Q: What surface of the target does the binder cover?

A: It covers a patch of strands and loops on the DNA repair protein RecO from the Patescibacteria group, with exposed nonpolar side chains bordered by lysines and arginines. The binder, a 67-residue minibinder, meets it with two helices. All structures and binding changes here are computed predictions, not measurements.

Q: These are the starting sequences.

Target: MYPVFVSDGIVLGKRIGGEENTLAAILTREYGLVRVSARAARRENSKLRYGLETLTQAHYSFIRGKYEWKLTGALKISHALVPTSPPGRLAAGRIAQLTLRLIHGEERNEALFKSVQEGLGALAQGADVEAVLVLRILSHLGYLPDTPELRPFIEQDFFSIELTNRVLASRSLLIKAINESLGSTGL

Binder: NKAFENFYIETAAELHYGRDDLEDVLEKSGKISKKEQKKIIKKFEKIIDAFQELMDIVEDELEAAEQ

In silico complex, binder last:
């Protein structure tokens, strides 16, 4: 009996791969970033196809197939992380692309998952937290120096109205820290 | 419904592993052309697609019955 892998996940990106397969990059709570091949449903109404849209959150199941990771199911599909406004969607897209560019393995990083989940949720609700979320992603991946002035923004996984107000007051500080960290990554 | 979720997850996994195992059987036989192997595997994949469609239907019916 071969193993089955199950985890909460967030689709960070997808593209058409080969013969009617979708290639999806899923940030998972239990297994880090997992890149899976899914048989794209040939019917428009398939829940599995619906579960692979970018920024979809679900309970995914997958296996290690002969040649690749295969997505075998998606349950409890939610689109609550998808912003309704164009600026919100652009911000969420930037977060997804940045996360994909910075992750270089499949190691479990539950703290990163929680910050991305909470941050995308806040962005979807219209909160101006993109900069803080970028800081938290950089911090969880080891790219951000631990300094006292940044600590209030990165020490928690959740987002609040109080945090949003601090972001507005400290925007220059946050942007400077982000640019310095990204510059040192060579990205 | 946890019973449904377990059935779905476990059965989907067995079908996908079974597809790969069948592919190995066909390849190792040495008597079946690559064209015919692909034809057989595509038929198996249609069975997997039908299973997925069935799971969508069962999930919808279970949700409707709970509401």
């Amino acid at each position: 009996m071969y193993p089955v892998f199950v985890s909460d996940g967030i689709v960070l990106g997808k593209r058409i791969g080969g013969e009617e397969n979708t290639l999806a990059a899923i940030l998972t709570r239990e297994y880090g970033l997992v890149r899976v091949s899914a048989r794209a449903a040939r019917r428009e109404n398939s829940k599995l196809r619906y579960g692979l849209e970018t920024l979809t959150q679900a309970h995914y199941s997958f296996i290690r197939g002969k040649y690749e990771w295969k997505l075998t199911g998606a349950l409890k599909i939610s689109h609550a992380l998808v912003p309704t406004s164009p600026p919100g969607r652009l911000a969420a897209g930037r977060i997804a692309q940045l996360t994909l560019r910075l992750i270089h393995g499949e190691e479990r990083n539950e703290a990163l998952f929680k910050s991305v989940q909470e941050g995308l949720g806040a962005l979807a609700q219209g909160a101006d937290v993109e900069a803080v979320l970028v800081l938290r992603i950089l911090s969880h991946l080891g790219y951000l120096p631990d300094t006292p002035e940044l600590r209030p923004f990165i020490e928690q996984d959740f987002f609040s109205i109080e945090l949003t107000n601090r972001v507005l007051a400290s925007r220059s500080l946050l942007i400077k820290a982000i640019n310095e960290s990204l510059g040192s990554t060579g990205l | 419904n946890k019973a449904f979720e377990n059935f779905y997850i476990e059965t989907a996994a067995e079908l996908h592993y079974g597809r790969d195992d069948l592919e190995d059987v066909l390849e190792k036989s040495g008597k079946i052309s690559k064209k015919e192997q692909k034809k057989i595997i595509k038929k198996f994949e249609k069975i997997i697609d039908a299973f997925q469609e069935l799971m969508d239907i069962v999930e919808d019916e279970l949700e409707a019955a709970e509401q």

In the binder's second helix, Q52 rests against the target's L48. Does Q to E at position 52 improve binding, or is it a liability?

A: It improves predicted binding, and this variant becomes the current lead. E52 forms a salt bridge with the target's R42, and the binder's D56 gains one with R43. Adding negative charge with little change in shape probably suits these arginines.

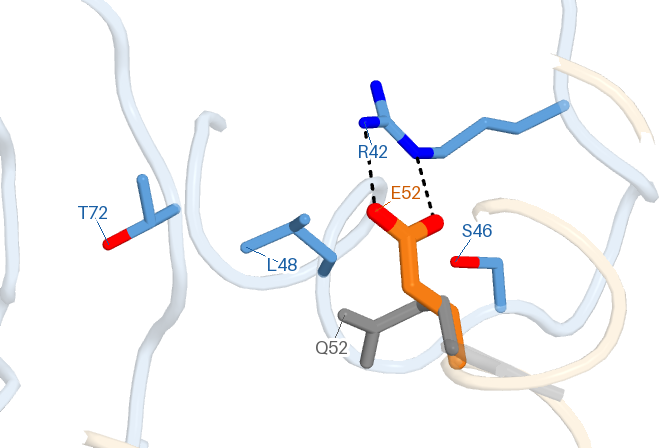
Q to E at position 52 near the target's R42 and L48, with the old side chain gray, the new one orange and target residues blue. Only one of the repeated predictions is pictured each time, with dashes for its possible hydrogen bonds; the text goes by what most predictions agree on, which may be fewer bonds.

Q: The binder's D60 pairs with the target's K47. D to S at position 60: good idea or bad idea for binding?

A: Bad idea; predicted binding drops sharply. S60 finds no lasting partner, and farther away the binder's E45 loses the target's R39. A short, neutral serine probably cannot replace the charge facing K47.

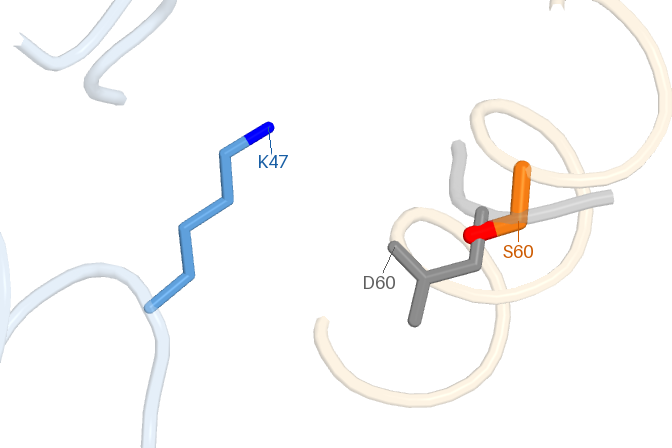
D to S at position 60, beside the target's K47.

Q: In the first helix, the binder's A12 sits against the target's T72. Should A to Q at position 12 be avoided?

A: Yes, modelled binding falls a long way. Q12 still touches T72, and the binder's E52 gains a hydrogen bond to the target's S46, so the contacts don't explain the loss. Glutamine may be too long for this spot.

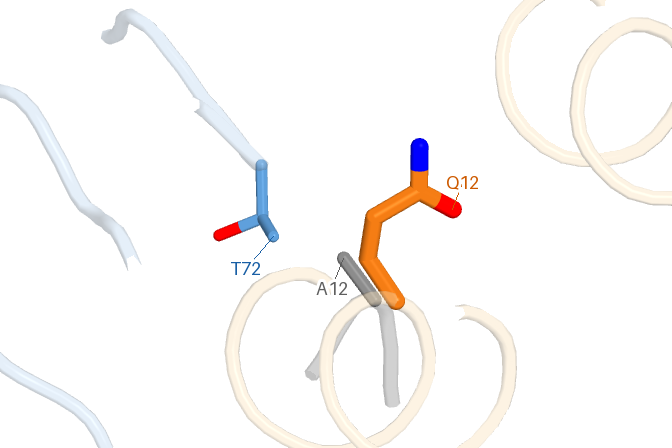
A to Q at position 12, beside the target's T72.

Q: The binder's Y17 lies against the target's Y2, P3 and I63 and hydrogen-bonds to the P3 backbone. Does Y to W at position 17 help or hurt?

A: It hurts predicted binding. W17 keeps Y2 and I63 and reaches R64, but loses P3 altogether. The larger ring apparently cannot reproduce tyrosine's fit and hydrogen bond.

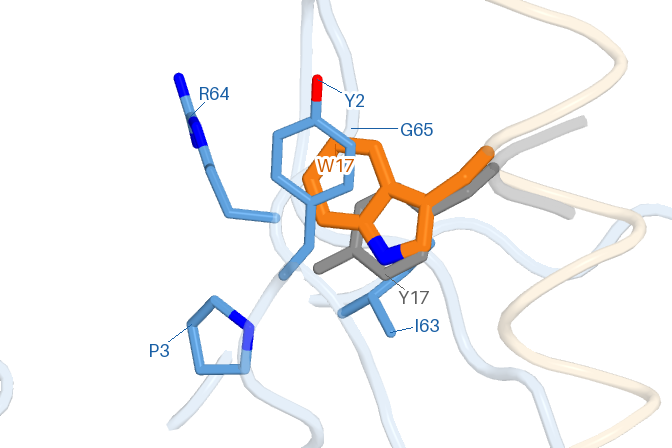
Y to W at position 17, among the target's Y2, P3, I63 and R64.

Q: The binder's A13 touches the target's V4. Is A to E at position 13 a good idea or a bad one?

A: A bad one; computed binding drops. E13 still touches V4, but the binder's Y17 loses its packing against the target's P3, and E53 its salt bridge to the target's R43. A larger, charged group in nonpolar surroundings may unsettle the fit.

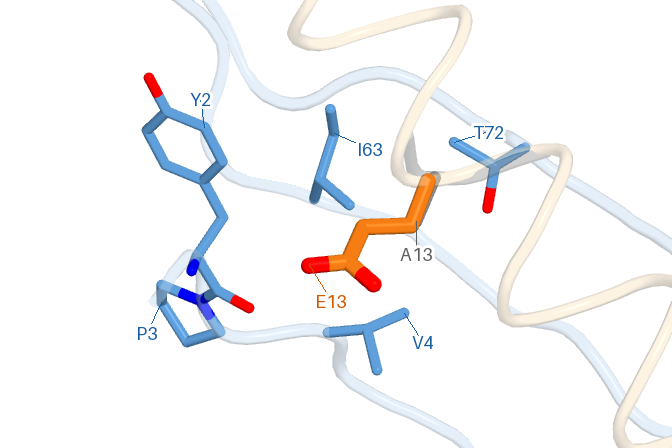
A to E at position 13, near the target's P3 and V4.

Q: The binder's E53 lies along the target's R43 and forms a salt bridge with it. Should E to Y at position 53 be avoided?

A: Yes, binding is predicted to weaken. Y53 still leans on R43, but the salt bridge is gone, which suggests that charge matters more here than bulk.

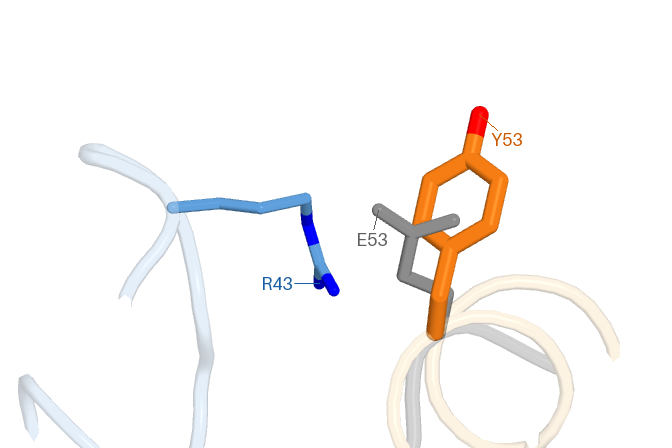
E to Y at position 53, beside the target's R43.

Q: Take the binder's Y17 again, with its contacts to the target's Y2, P3 and I63. Is Y to L at position 17 a gain or a liability?

A: A liability, by the prediction. L17 keeps Y2 and I63 but, like tryptophan, loses P3. The shared loss suggests that tyrosine's hydroxyl and reach contribute something that nonpolar packing alone does not.

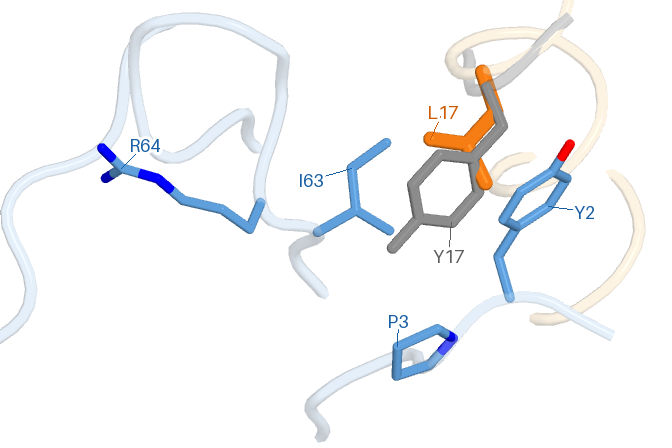
Y to L at position 17, among the target's Y2, P3 and I63.

Q: The binder's E45 packs and pairs with the target's R39, though it also sits near the like-charged target residue E20. E to Q at position 45: good idea or bad?

A: Bad idea; predicted affinity falls steeply. Q45 touches R39 without a salt bridge, and the binder's D49 and D56 lose theirs to R39 and R43. The attraction to R39 seems to outweigh any repulsion from E20.

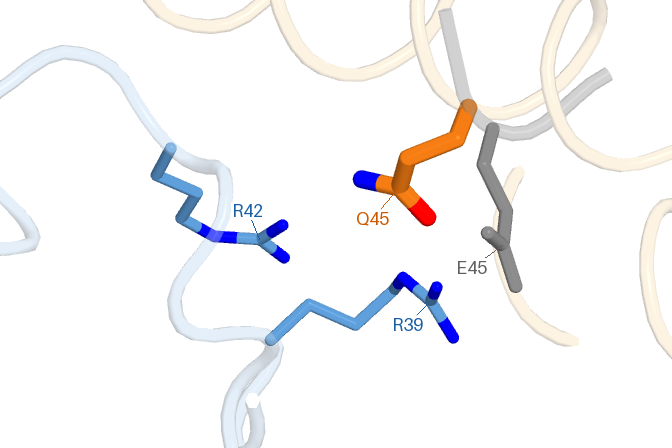
E to Q at position 45, near the target's R39 and R42.

Q: In the current lead, E52 pairs with the target's R42. Should E to Y at position 52 be avoided?

A: Yes, modelled binding drops. Y52 settles against the target's A40, L48 and T72 and hydrogen-bonds to the T72 backbone, but gives up the bridge to R42. Contacts around R43 also shift. The broader packing apparently does not repay the lost charge.

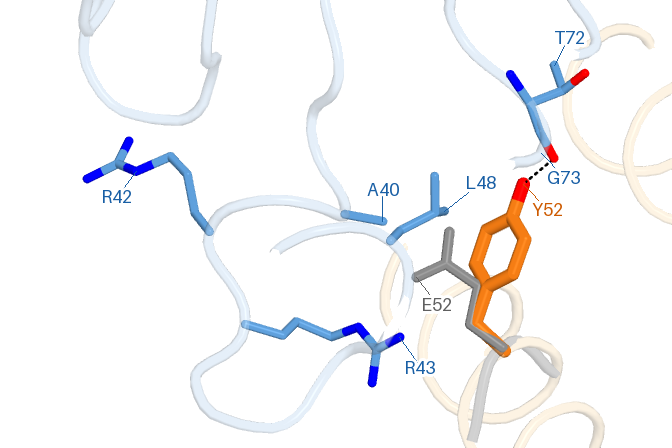
E to Y at position 52, among the target's A40, R42, L48 and T72.

Q: The binder's I9 nestles against the target's V6, S61 and L75. Does I to A at position 9 improve binding, or is it a liability?

A: Neither; it's predicted to be neutral, so the current lead stays. A9 only grazes V4, V6 and S61. The binder's F4 and E59 pick up the target's L75, and its E5 hydrogen-bonds to the target's H59, which may compensate.

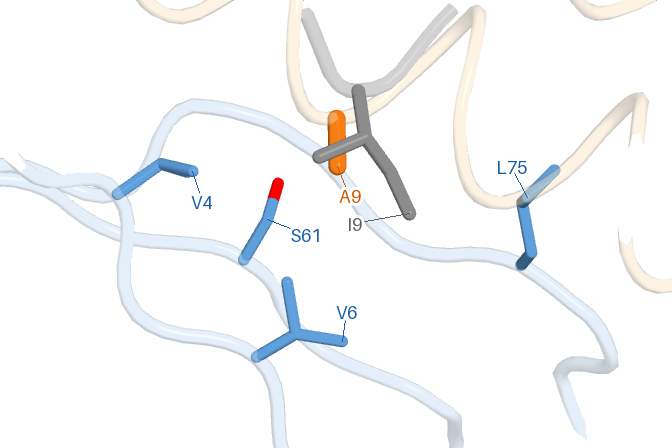
I to A at position 9, near the target's V4, V6, S61 and L75.

Q: What about E to G at position 52, where the binder's glutamate bridges to the target's R42: good idea or bad?

A: Bad idea; the variant is predicted to do far worse. Its placement on the target is too uncertain to read contacts from. Glycine removes the charge and tends to destabilize helices, and either could contribute.

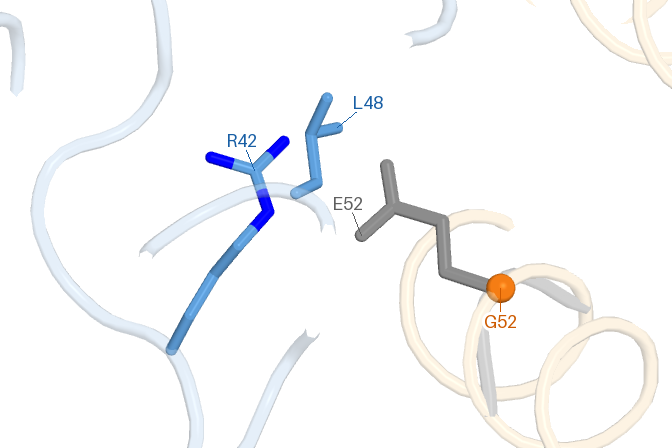
E to G at position 52, with the variant laid onto the current lead's pose near the target's R42 and L48.

Q: The binder's Y8 lies against the target's G73 and L75. Should Y to F at position 8 be avoided?

A: Yes, the predicted loss is large, and no reliable binding arrangement emerges. Only a hydroxyl is removed, and the tyrosine's contacts include no hydrogen bond to the target, so they leave the result unexplained.

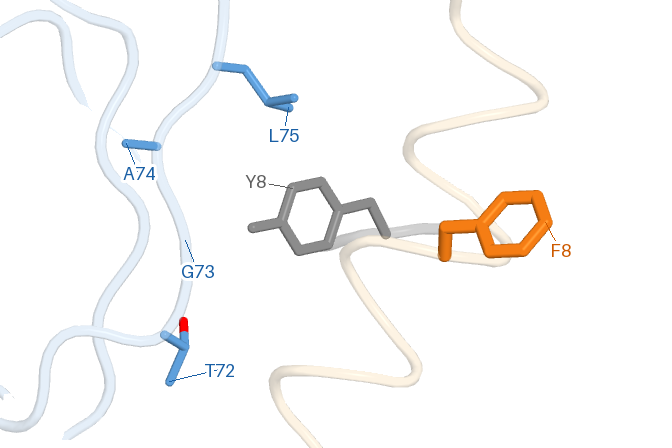
Y to F at position 8, with the variant laid onto the current lead's pose near the target's G73 and L75.

Q: The binder's D20 forms a salt bridge with the target's K70. Does D to G at position 20 strengthen binding or weaken it?

A: It greatly weakens predicted binding, and how the variant would sit is unclear. Losing the partner for K70 is a plausible cause, as is a more flexible backbone.

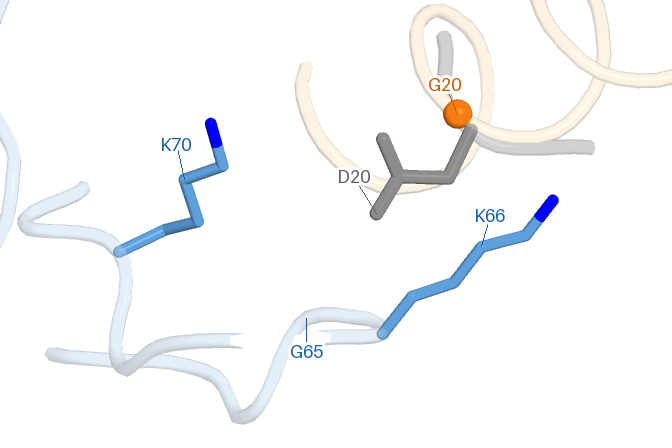
D to G at position 20, near the target's K66 and K70.

Q: The binder's K42 just brushes the target's E20. K to Y at position 42: good idea or bad?

A: Neither, really. Predicted binding holds steady. The tyrosine makes no persistent contact with the target, and the lysine probably had little to lose.

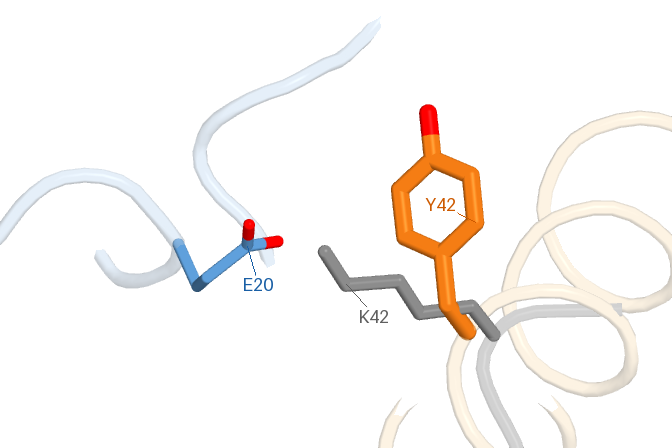
K to Y at position 42, near the target's E20.

Q: Should K to R at position 42 be avoided, given the binder lysine's faint contact with the target's E20?

A: Not necessarily; it's neutral in the prediction. The arginine does form a salt bridge with E20, but an exposed pair at the rim may be worth little in water. The current lead keeps its lysine.

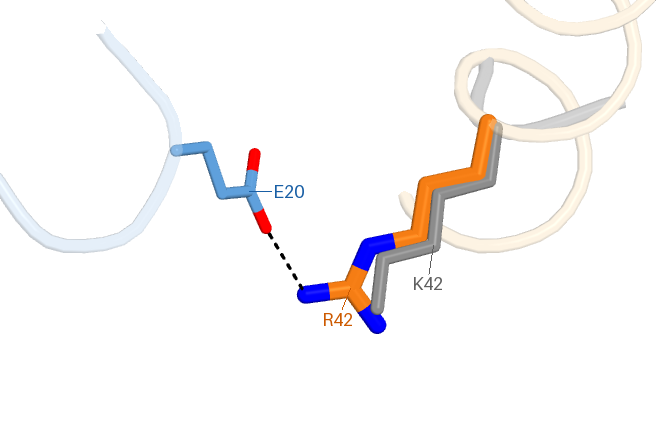
K to R at position 42, near the target's E20.

Q: The binder's E5 touches the target's L75 and pairs with K76. Does E to F at position 5 improve binding, or is it a liability?

A: Neither; computed binding is about the same, and the mutation is not kept. F5 retains L75 and loses the bridge to K76, while the binder's E23 gains contact with the target's Y67. That bridge may be dispensable, or the changes may cancel.

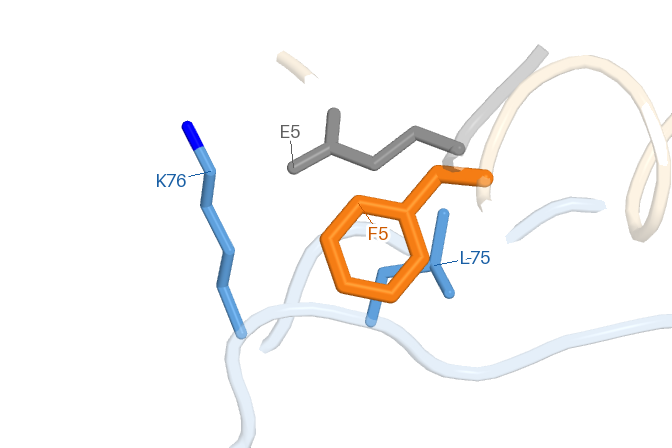
E to F at position 5, beside the target's L75 and K76.

Q: E to D at position 53 shortens the binder side chain that packs and pairs with the target's R43. Good idea or bad?

A: Neither, really. Modelled binding holds steady, and the current lead stays. D53 keeps both interactions, although the binder's D56 loses its bridge to R43. Set beside the tyrosine variant, this suggests that charge matters more than length here.

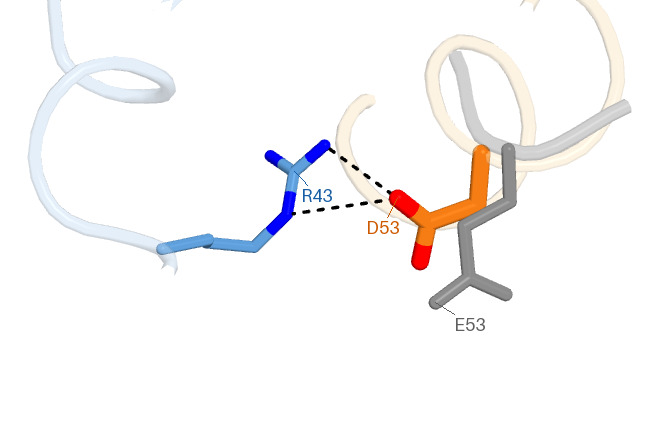
E to D at position 53, beside the target's R43.

Q: Should A to N at position 12 be avoided, where the binder's alanine sits against the target's T72?

A: No, it boosts predicted binding, and this variant becomes the current lead. N12 hydrogen-bonds to the T72 backbone, and the binder's E23 packs against and hydrogen-bonds to the target's Y67. Asparagine is one carbon shorter than glutamine, which probably lets its amide meet the backbone where glutamine's does not.

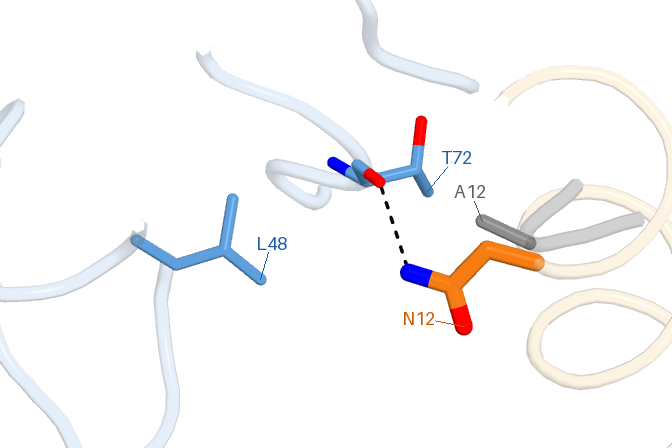
A to N at position 12, near the target's L48 and T72.

Q: Which design is best overall?

A: The one carrying Q to E at position 52 and A to N at position 12. It is predicted to bind far better than the starting design, with a confidently modelled interface.

Final binder: NKAFENFYIETNAELHYGRDDLEDVLEKSGKISKKEQKKIIKKFEKIIDAFEELMDIVEDELEAAEQ

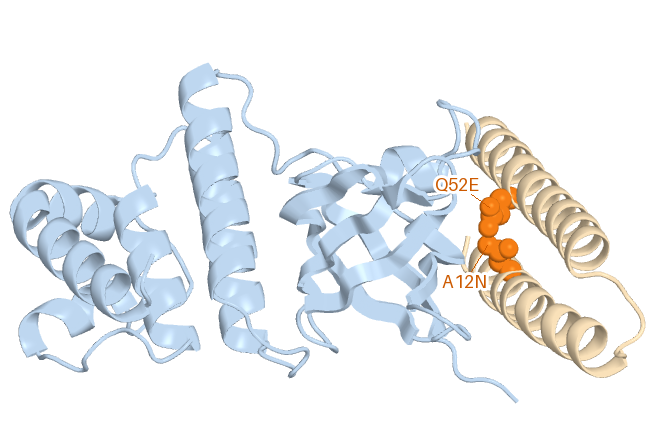
The whole final complex, with the target pale blue, the binder pale orange and the side chains that differ from the start as orange spheres.

Q: So what does this target want from a binder?

A: The predictions favor acidic side chains along the second helix: binder E45 facing the target's R39, E52 facing R42, E or D at 53 facing R43, and D60 facing K47. On the first helix they favor D20 opposite the target's K70, Y17 and N12 hydrogen-bonding to the backbone of the target's P3 and T72, a small A13 against V4, and Y8 against L75. Binder positions 5, 9 and 42 tolerate the substitutions tried.

The predictions argue against removing those charges, placing glycine at 20 or 52, replacing either tyrosine, and putting glutamine at 12 or glutamate at 13. An added contact does not by itself raise predicted affinity; the gains come from side chains whose charge and length match their partner on the target.